The starting design is a 76-residue minibinder that lays two strands alongside strands of its target, NAD(P)H quinone oxidoreductase from Staphylococcus.

Target sequence: MVIIVVVSDLYKMNFNPVAQKSDFKYLKNNNFFKYPIEQEHSYKNNILSKEIKSELSKLLWADIIIFQFPLWWSSVPAILKGWFDKVLIYGGIYGGAYGKFKNARLSNKKAIISTTTGSSGDIHKQVLFHISHGIVEYTGMQCLDTLIAYEIDKDQNSRDEYIEFFKNKIKYI

Starting design: VELHVTEDLERGQEIEREARQRAIDAGDPDPDDLANRVLPPRILVVRDGDSADARAQRLLLVGNGQGLVEVMEARL

Co-folded model of the target and the binder:
Amino acid sequence: MVIIVVVSDLYKMNFNPVAQKSDFKYLKNNNFFKYPIEQEHSYKNNILSKEIKSELSKLLWADIIIFQFPLWWSSVPAILKGWFDKVLIYGGIYGGAYGKFKNARLSNKKAIISTTTGSSGDIHKQVLFHISHGIVEYTGMQCLDTLIAYEIDKDQNSRDEYIEFFKNKIKYI
Amino acid sequence: VELHVTEDLERGQEIEREARQRAIDAGDPDPDDLANRVLPPRILVVRDGDSADARAQRLLLVGNGQGLVEVMEARL
Repeated sequence: MVIIVVVSDLYKMNFNPVAQKSDFKYLKNNNFFKYPIEQEHSYKNNILSKEIKSELSKLLWADIIIFQFPLWWSSVPAILKGWFDKVLIYGGIYGGAYGKFKNARLSNKKAIISTTTGSSGDIHKQVLFHISHGIVEYTGMQCLDTLIAYEIDKDQNSRDEYIEFFKNKIKYI
Repeated sequence: VELHVTEDLERGQEIEREARQRAIDAGDPDPDDLANRVLPPRILVVRDGDSADARAQRLLLVGNGQGLVEVMEARL
């Protein structure tokens, strides 16, 4: 049995997180800029940037997507937020011909949110709902679990507990 | 269990094709039907590599009836 894992290590890739007008070489509407409209235009005409095409290809290839990040300001770091903004394209992943939730393009896929914190505990799961529901489920993916590892900076035991917890969660997928 | 971790989708797809060809050469039934049952799920990890232990974040396990894939940890 062969297990294939593809990793998008955003810092190592020097992924560009900034969603801006200059992302689009050929605008559909030169008079009024709307980021999602230009995403759809670029997707339909196969003129997305190489960086975004590459990430989109990985995303469409995968059956399971794991988002792994430190919890900053009750959210994802800016670099991962940029990945959401630029890769989860309007008209190619959600909206337009696809819709939202179960009608979105990623509806046959599963996702795991795996986040770490230096906090000692008691982060209410609702804190992550804007990610798990507002992003993951909105684009069609089934959010299997939200994994929060507490006190990750404290010592090796905390990191070992996180690793063991993660292993137990994914063995039943 | 044969675990392959790559940052390159084309390399991952090449490994999948080679595994499918090995199954065909071994006389296994149609790999398109069995690929969904024999080959494990395709996994994408999207991560912030600026974590305190980036190698521990390579814990990429997909278990099946054969057992569990161990953490490719930064066994530091």

All structures here, and all gains or losses in binding, are computed rather than measured. Target residues are always marked as such; the rest are the binder's.

In the first strand, E2, H4 and T6 form backbone hydrogen bonds along target M1 to V7. The second strand, around R42 to V46, runs between target I4 to S8 and target D63 to Q68, pairing with both. The first helix leans on target W61, and the second reaches target K167. Each mutant is made from the incumbent, the best design so far.

## Positions 1, 5 and 6

V1 rests on target M1 and I3, V5 makes little contact, and T6 pairs with target V5 and V7. How does a mutant with V1→Y, V5→Y and T6→R stack up against the incumbent? Far behind in predicted binding. It cannot be placed reliably, so no contacts explain the loss.

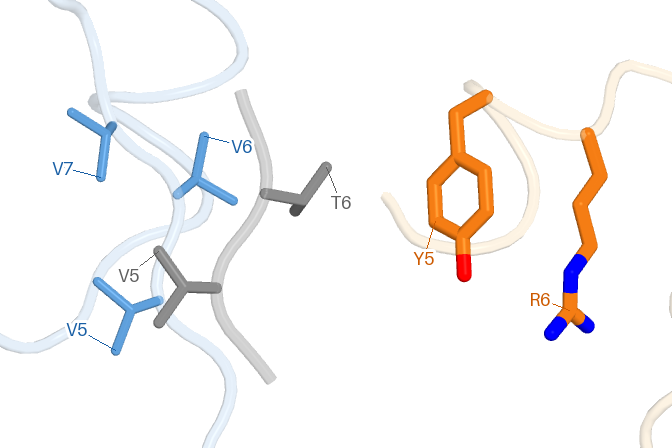
T6→R and V5→Y on the earlier pose near target V5, V6 and V7, with old side chains gray, new ones orange and target residues blue. These views use one predicted model apiece and draw its polar contacts as dashes; some don't hold up in repeat predictions, and the text doesn't count them.

## Positions 19, 42 and 48

A19 touches target V2, R42 target W61 and A62, and D48 target Y11, P70 and P77. Do A19→T, R42→I and D48→W tighten the hold? Seemingly not; the modelled grip loosens greatly. Those contacts all survive and W48 adds target F69, leaving the cause unclear.

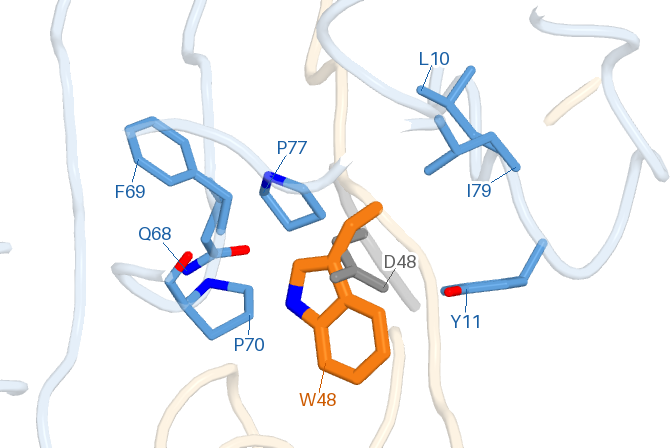
D48→W among target Y11, F69, P70 and P77.

## Positions 40, 41 and 52

P40 has no stable partner, P41 grazes target I4 and D63, and A52 grazes target D153. How do P40→K, P41→V and A52→E change affinity? They are predicted to raise it, and this mutant becomes the incumbent.

The second strand slips by two residues. K40 takes over pairing with target D63 and I64 and lies against target W61, while V41 pairs with target I4 and V6. R37 and L39 extend the pairing to target V2. Proline has no backbone NH to donate, so removing both prolines plausibly allows a longer paired strand, though no replacement is tested alone.

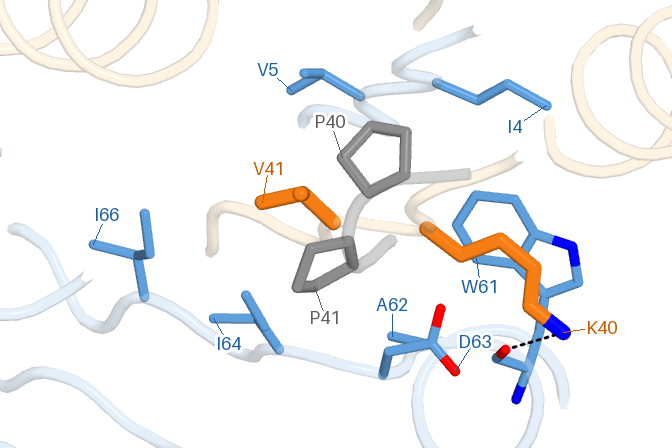
P40→K and P41→V near target I4, V6, W61 and D63, with the old binder on the new pose.

## Positions 5, 41 and 45

V5 is peripheral, whereas V41 nestles against target V5 and I66, and V45 against target D9 and Q68. Do V5→L, V41→W and V45→Q make a poorer binder? Yes, a far poorer one by prediction. In a different pose, L5 meets target V5, but W41 and Q45 have no lasting contacts. The paired strand probably prefers compact, strand-forming valines, though the blame cannot be divided.

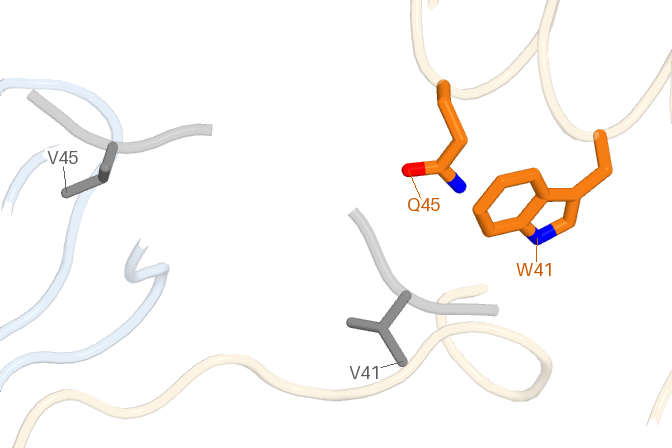
V41→W and V45→Q, with the old binder on the new pose and no target residue near enough to draw.

## Positions 38 and 42

V38 touches target I4, while R42 forms a salt bridge with target E55 but lies near the positive target K58. Will V38→F with R42→N bind worse? No, about equally in the model. F38 meets target V2, and N42 keeps the backbone pairing. Losing an attraction and a repulsion together may even out.

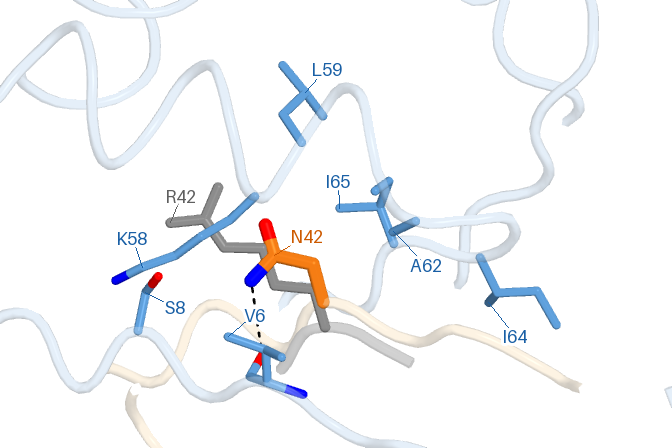
R42→N near target V6, K58 and I64.

## Position 63

G63, in the second helix, only brushes target I163. How does G63→V compare with the incumbent? Predicted binding is roughly level. Valine merely skims target I3, apparently burying too little to matter.

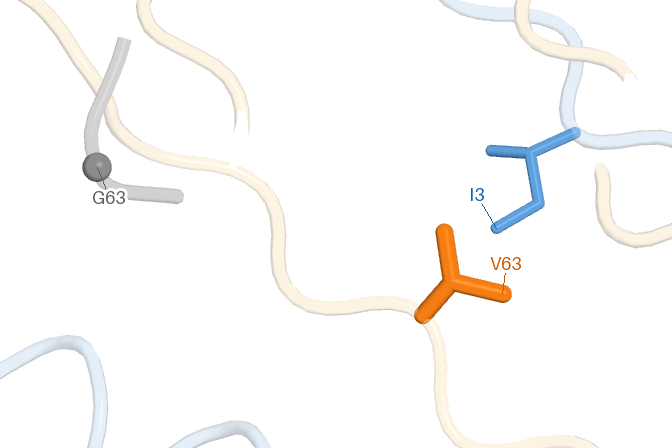
G63→V near target I3, with the old binder on the new pose.

## Position 64

N64 hydrogen-bonds to target Q68 and Y162 and touches target F166. Does N64→R hold on more tightly? Seemingly not; the computed grip stays similar. R64 hardly reaches target K167, but new contacts elsewhere, including L39 and V69 on target I3, may offset the lost bonds.

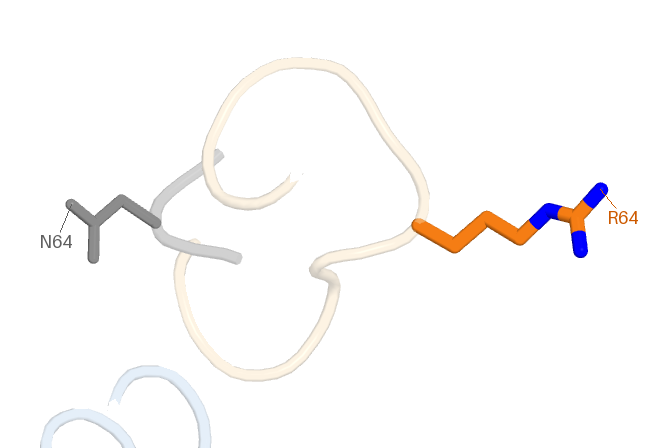
N64→R, with the old binder on the new pose and no target residue near enough to draw.

## Positions 40 and 70

K40 lies along target W61, A62 and D63, and E70 forms a salt bridge with target K167. What do K40→A and E70→L do to affinity? They are expected to lower it. The pose shifts, A40 keeps its backbone pairing but no longer rests on target D63, and L70 trades the salt bridge for contact with target I66. Either replacement could be responsible.

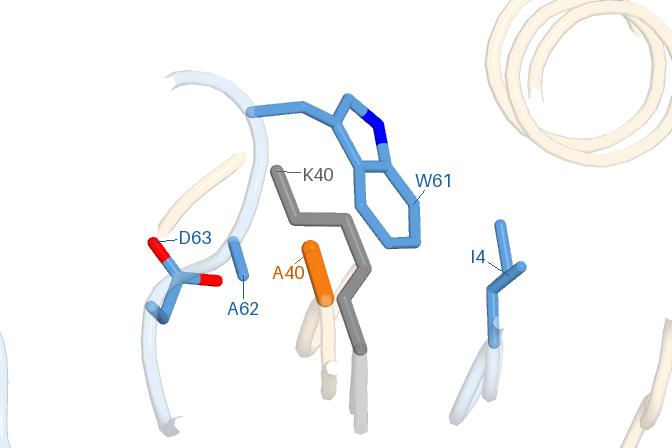
K40→A beside target W61, A62 and D63.

## Position 53

D53 touches target P70 and hydrogen-bonds to target W72. Is the D53→Y mutant a poorer binder? No, it is modelled as equivalent. Y53 bonds to target T116 and leans on target I152, apparently an even exchange.

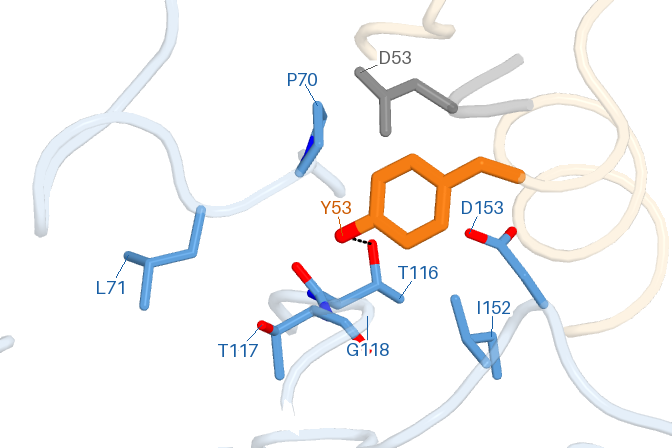
D53→Y near target P70, T116 and I152.

## Tryptophan at 40

K40 both pairs with the target strand and hydrogen-bonds to the backbone of target W61. Is K40→W going to bind worse? Yes, far worse by prediction. The binder shifts, W40 touches only target V2, and R37 and L39 lose backbone bonds. The broad ring probably cannot fit where slender lysine does.

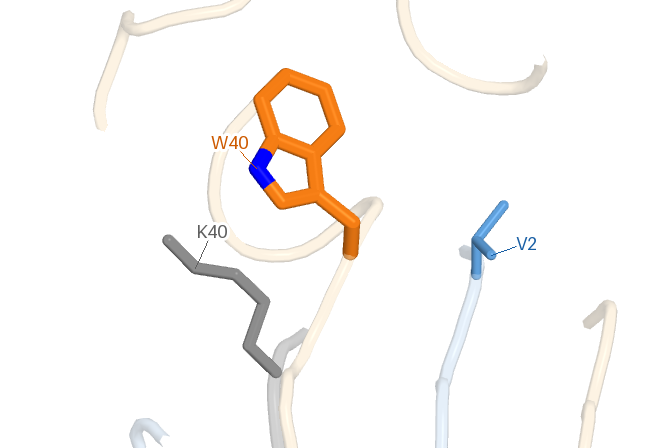
K40→W near target V2, with the old binder on the new pose.

## Serine at 40

K40 stretches across target W61, A62 and D63. Where does K40→S stand against the incumbent? Behind it in predicted binding. S40 keeps the pairing and hydrogen-bonds to target D63, but is snug only against target W61. Extra polar bonds apparently do not replace a long side chain's coverage.

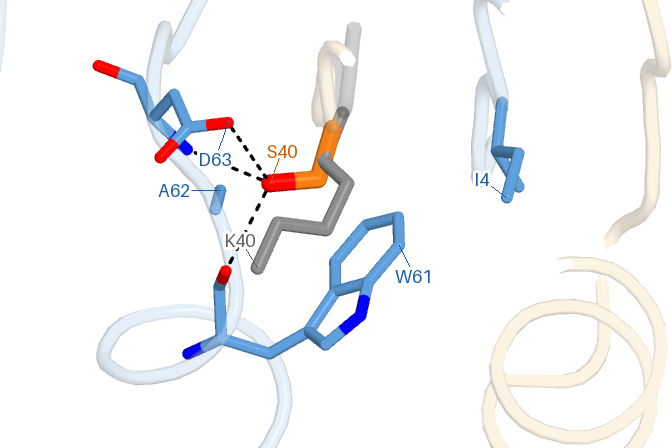
K40→S beside target W61, A62 and D63.

## Positions 42 and 67

R42 sits by target E55 and K58, while G67 scarcely reaches the helix bearing target F166. Do R42→M and G67→A give a firmer hold? Seemingly yes, in the prediction, and both pass into the new incumbent.

M42 lies on target K58 and L59, giving up the salt bridge but also the charge repulsion. A67 meets target F166 and K167, and alanine favors a helix more than glycine does. Either replacement, or both, may supply the gain.

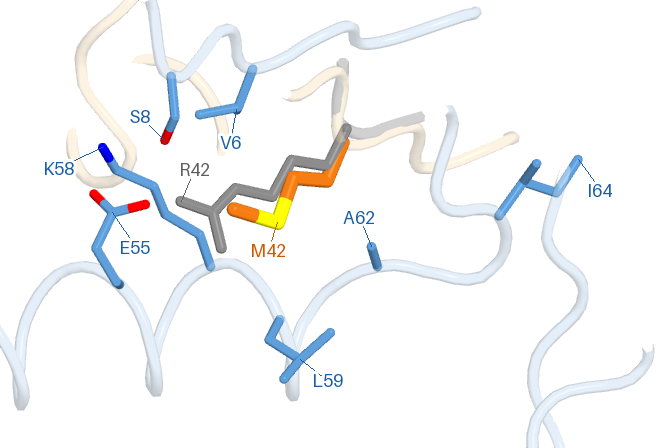
R42→M near target E55, K58 and L59.

## Position 42

M42 rests against target K58 and L59. How does M42→F change affinity? The model suggests it is probably unchanged. F42 also reaches target S8, I65 and W83, so a ring fits here, but methionine may already provide the useful packing.

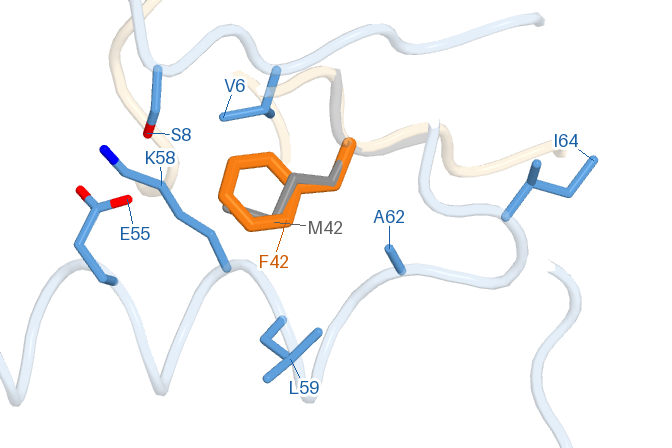
M42→F near target S8, K58 and L59.

## Positions 6, 43 and 44

T6 touches target V6, I43 target V5, I66 and Q68, and L44 target F67 and W83. Do T6→W, I43→W and L44→E make a poorer binder? Yes, predicted binding is far poorer. No dependable pose emerges. Crowding by tryptophans or a charge among aromatic rings could explain this, but the effects cannot be separated.

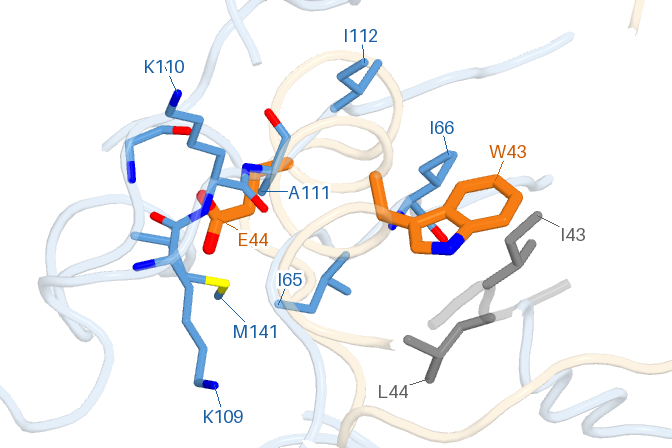
I43→W and L44→E on the earlier pose, with target I65, I66 and K109 to I112.

## Arginine at 40

K40 covers target W61, A62 and the acidic target D63. Will K40→R bind worse? No, it is expected to bind about equally. R40 covers the same residues and keeps the pairing. Alongside alanine, serine and tryptophan, this suggests that the site prefers a long, flexible, positive side chain.

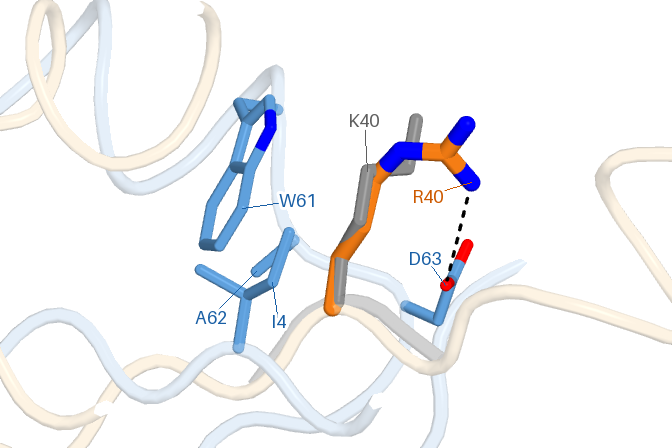
K40→R beside target W61, A62 and D63.

## Position 9

L9, in the first helix, touches target S57, K58 and W61. How does L9→P measure up to the incumbent? Roughly level in computed binding. P9 retains only target K58, so the other contacts seem dispensable.

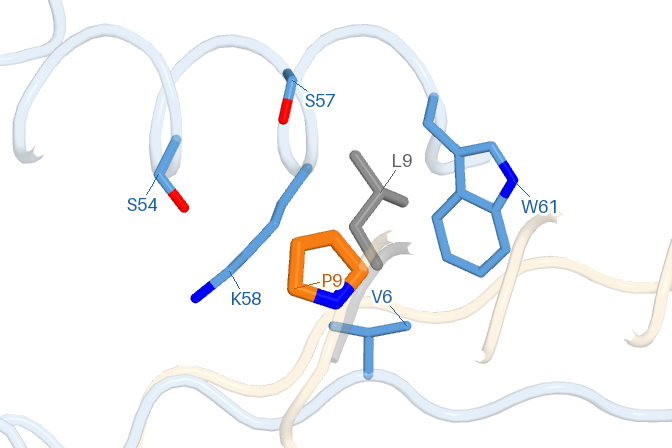
L9→P near target S57, K58 and W61.

## Positions 41 and 57

V41 fits against target V5 and I66, and Q57 hydrogen-bonds to target Q68, T116 and the backbone of target F69. Do V41→L and Q57→L strengthen the hold? Seemingly not; the predicted grip weakens sharply. The mutant has no trustworthy placement. Leucine cannot make glutamine's side-chain bonds and suits strands less than valine, so either replacement may be at fault.

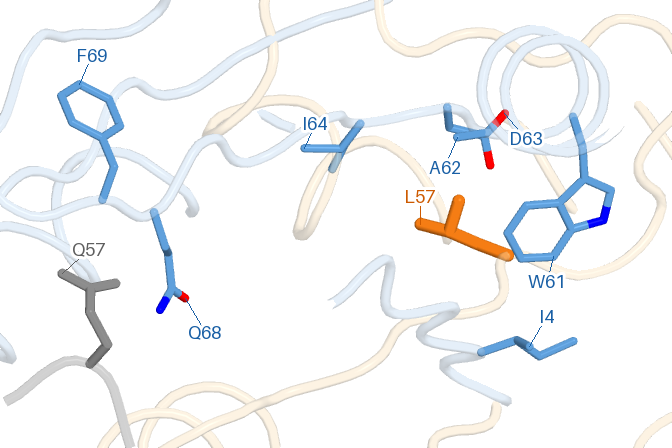
Q57→L on the earlier pose, with target residues including Q68 and F69.

## Position 47

R47, in a loop, forms a salt bridge with target D9. What does R47→I do to affinity? It probably raises it, according to the model, and this mutant becomes the incumbent. I47 only grazes target D9 and Y11. An unfavorable approach of E7 to target D9 also disappears, but the contacts do not clearly explain the gain.

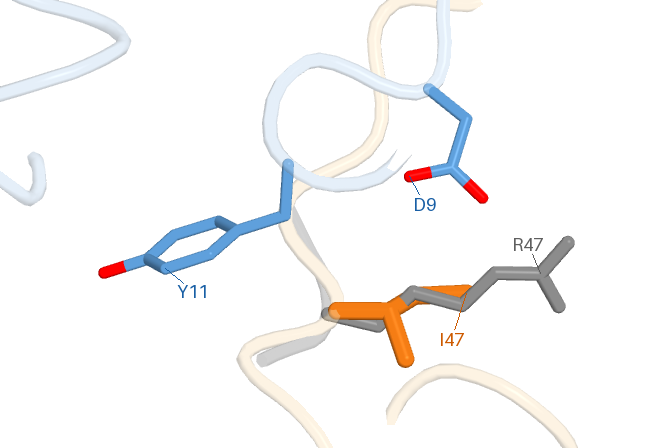
R47→I near target D9 and Y11.

## What this target wants

The best design carries P40→K, P41→V, R42→M, R47→I, A52→E and G67→A. It is predicted to bind far better than the start, with a confidently modelled interface.

Final design: VELHVTEDLERGQEIEREARQRAIDAGDPDPDDLANRVLKVMILVVIDGDSEDARAQRLLLVGNGQALVEVMEARL

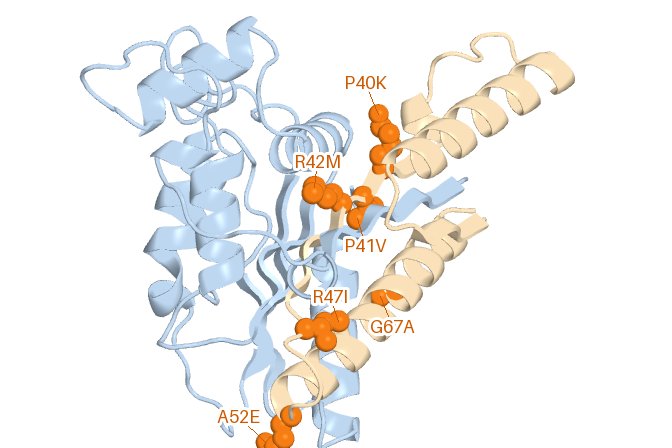
The final complex, with the target pale blue, the binder pale orange and side chains that differ from the start as orange spheres.

The predictions favor a long, proline-free strand through positions 38 to 46, paired with the target on both edges and supported by backbone bonds from positions 2, 4 and 6. Position 40 does best with lysine or arginine beside target W61 and D63. Position 42 accepts methionine or phenylalanine against target K58 and L59. The best design keeps hydrophobic V41, I43, L44 and V45, and prefers isoleucine to arginine at 47.

The second helix adds Q57's hydrogen bonds, A67's fit against target F166 and E70's salt bridge to target K167, although none is tested alone. Positions 9, 53, 63 and 64 tolerate the replacements tried without benefit.

The predictions argue against short side chains or tryptophan at 40. Less certainly, since those replacements come in groups, they also argue against added bulk or polarity at 41 and 43 to 45. Extra contacts alone do not ensure better predicted binding, and mutants that lose the central strand pairing fare badly.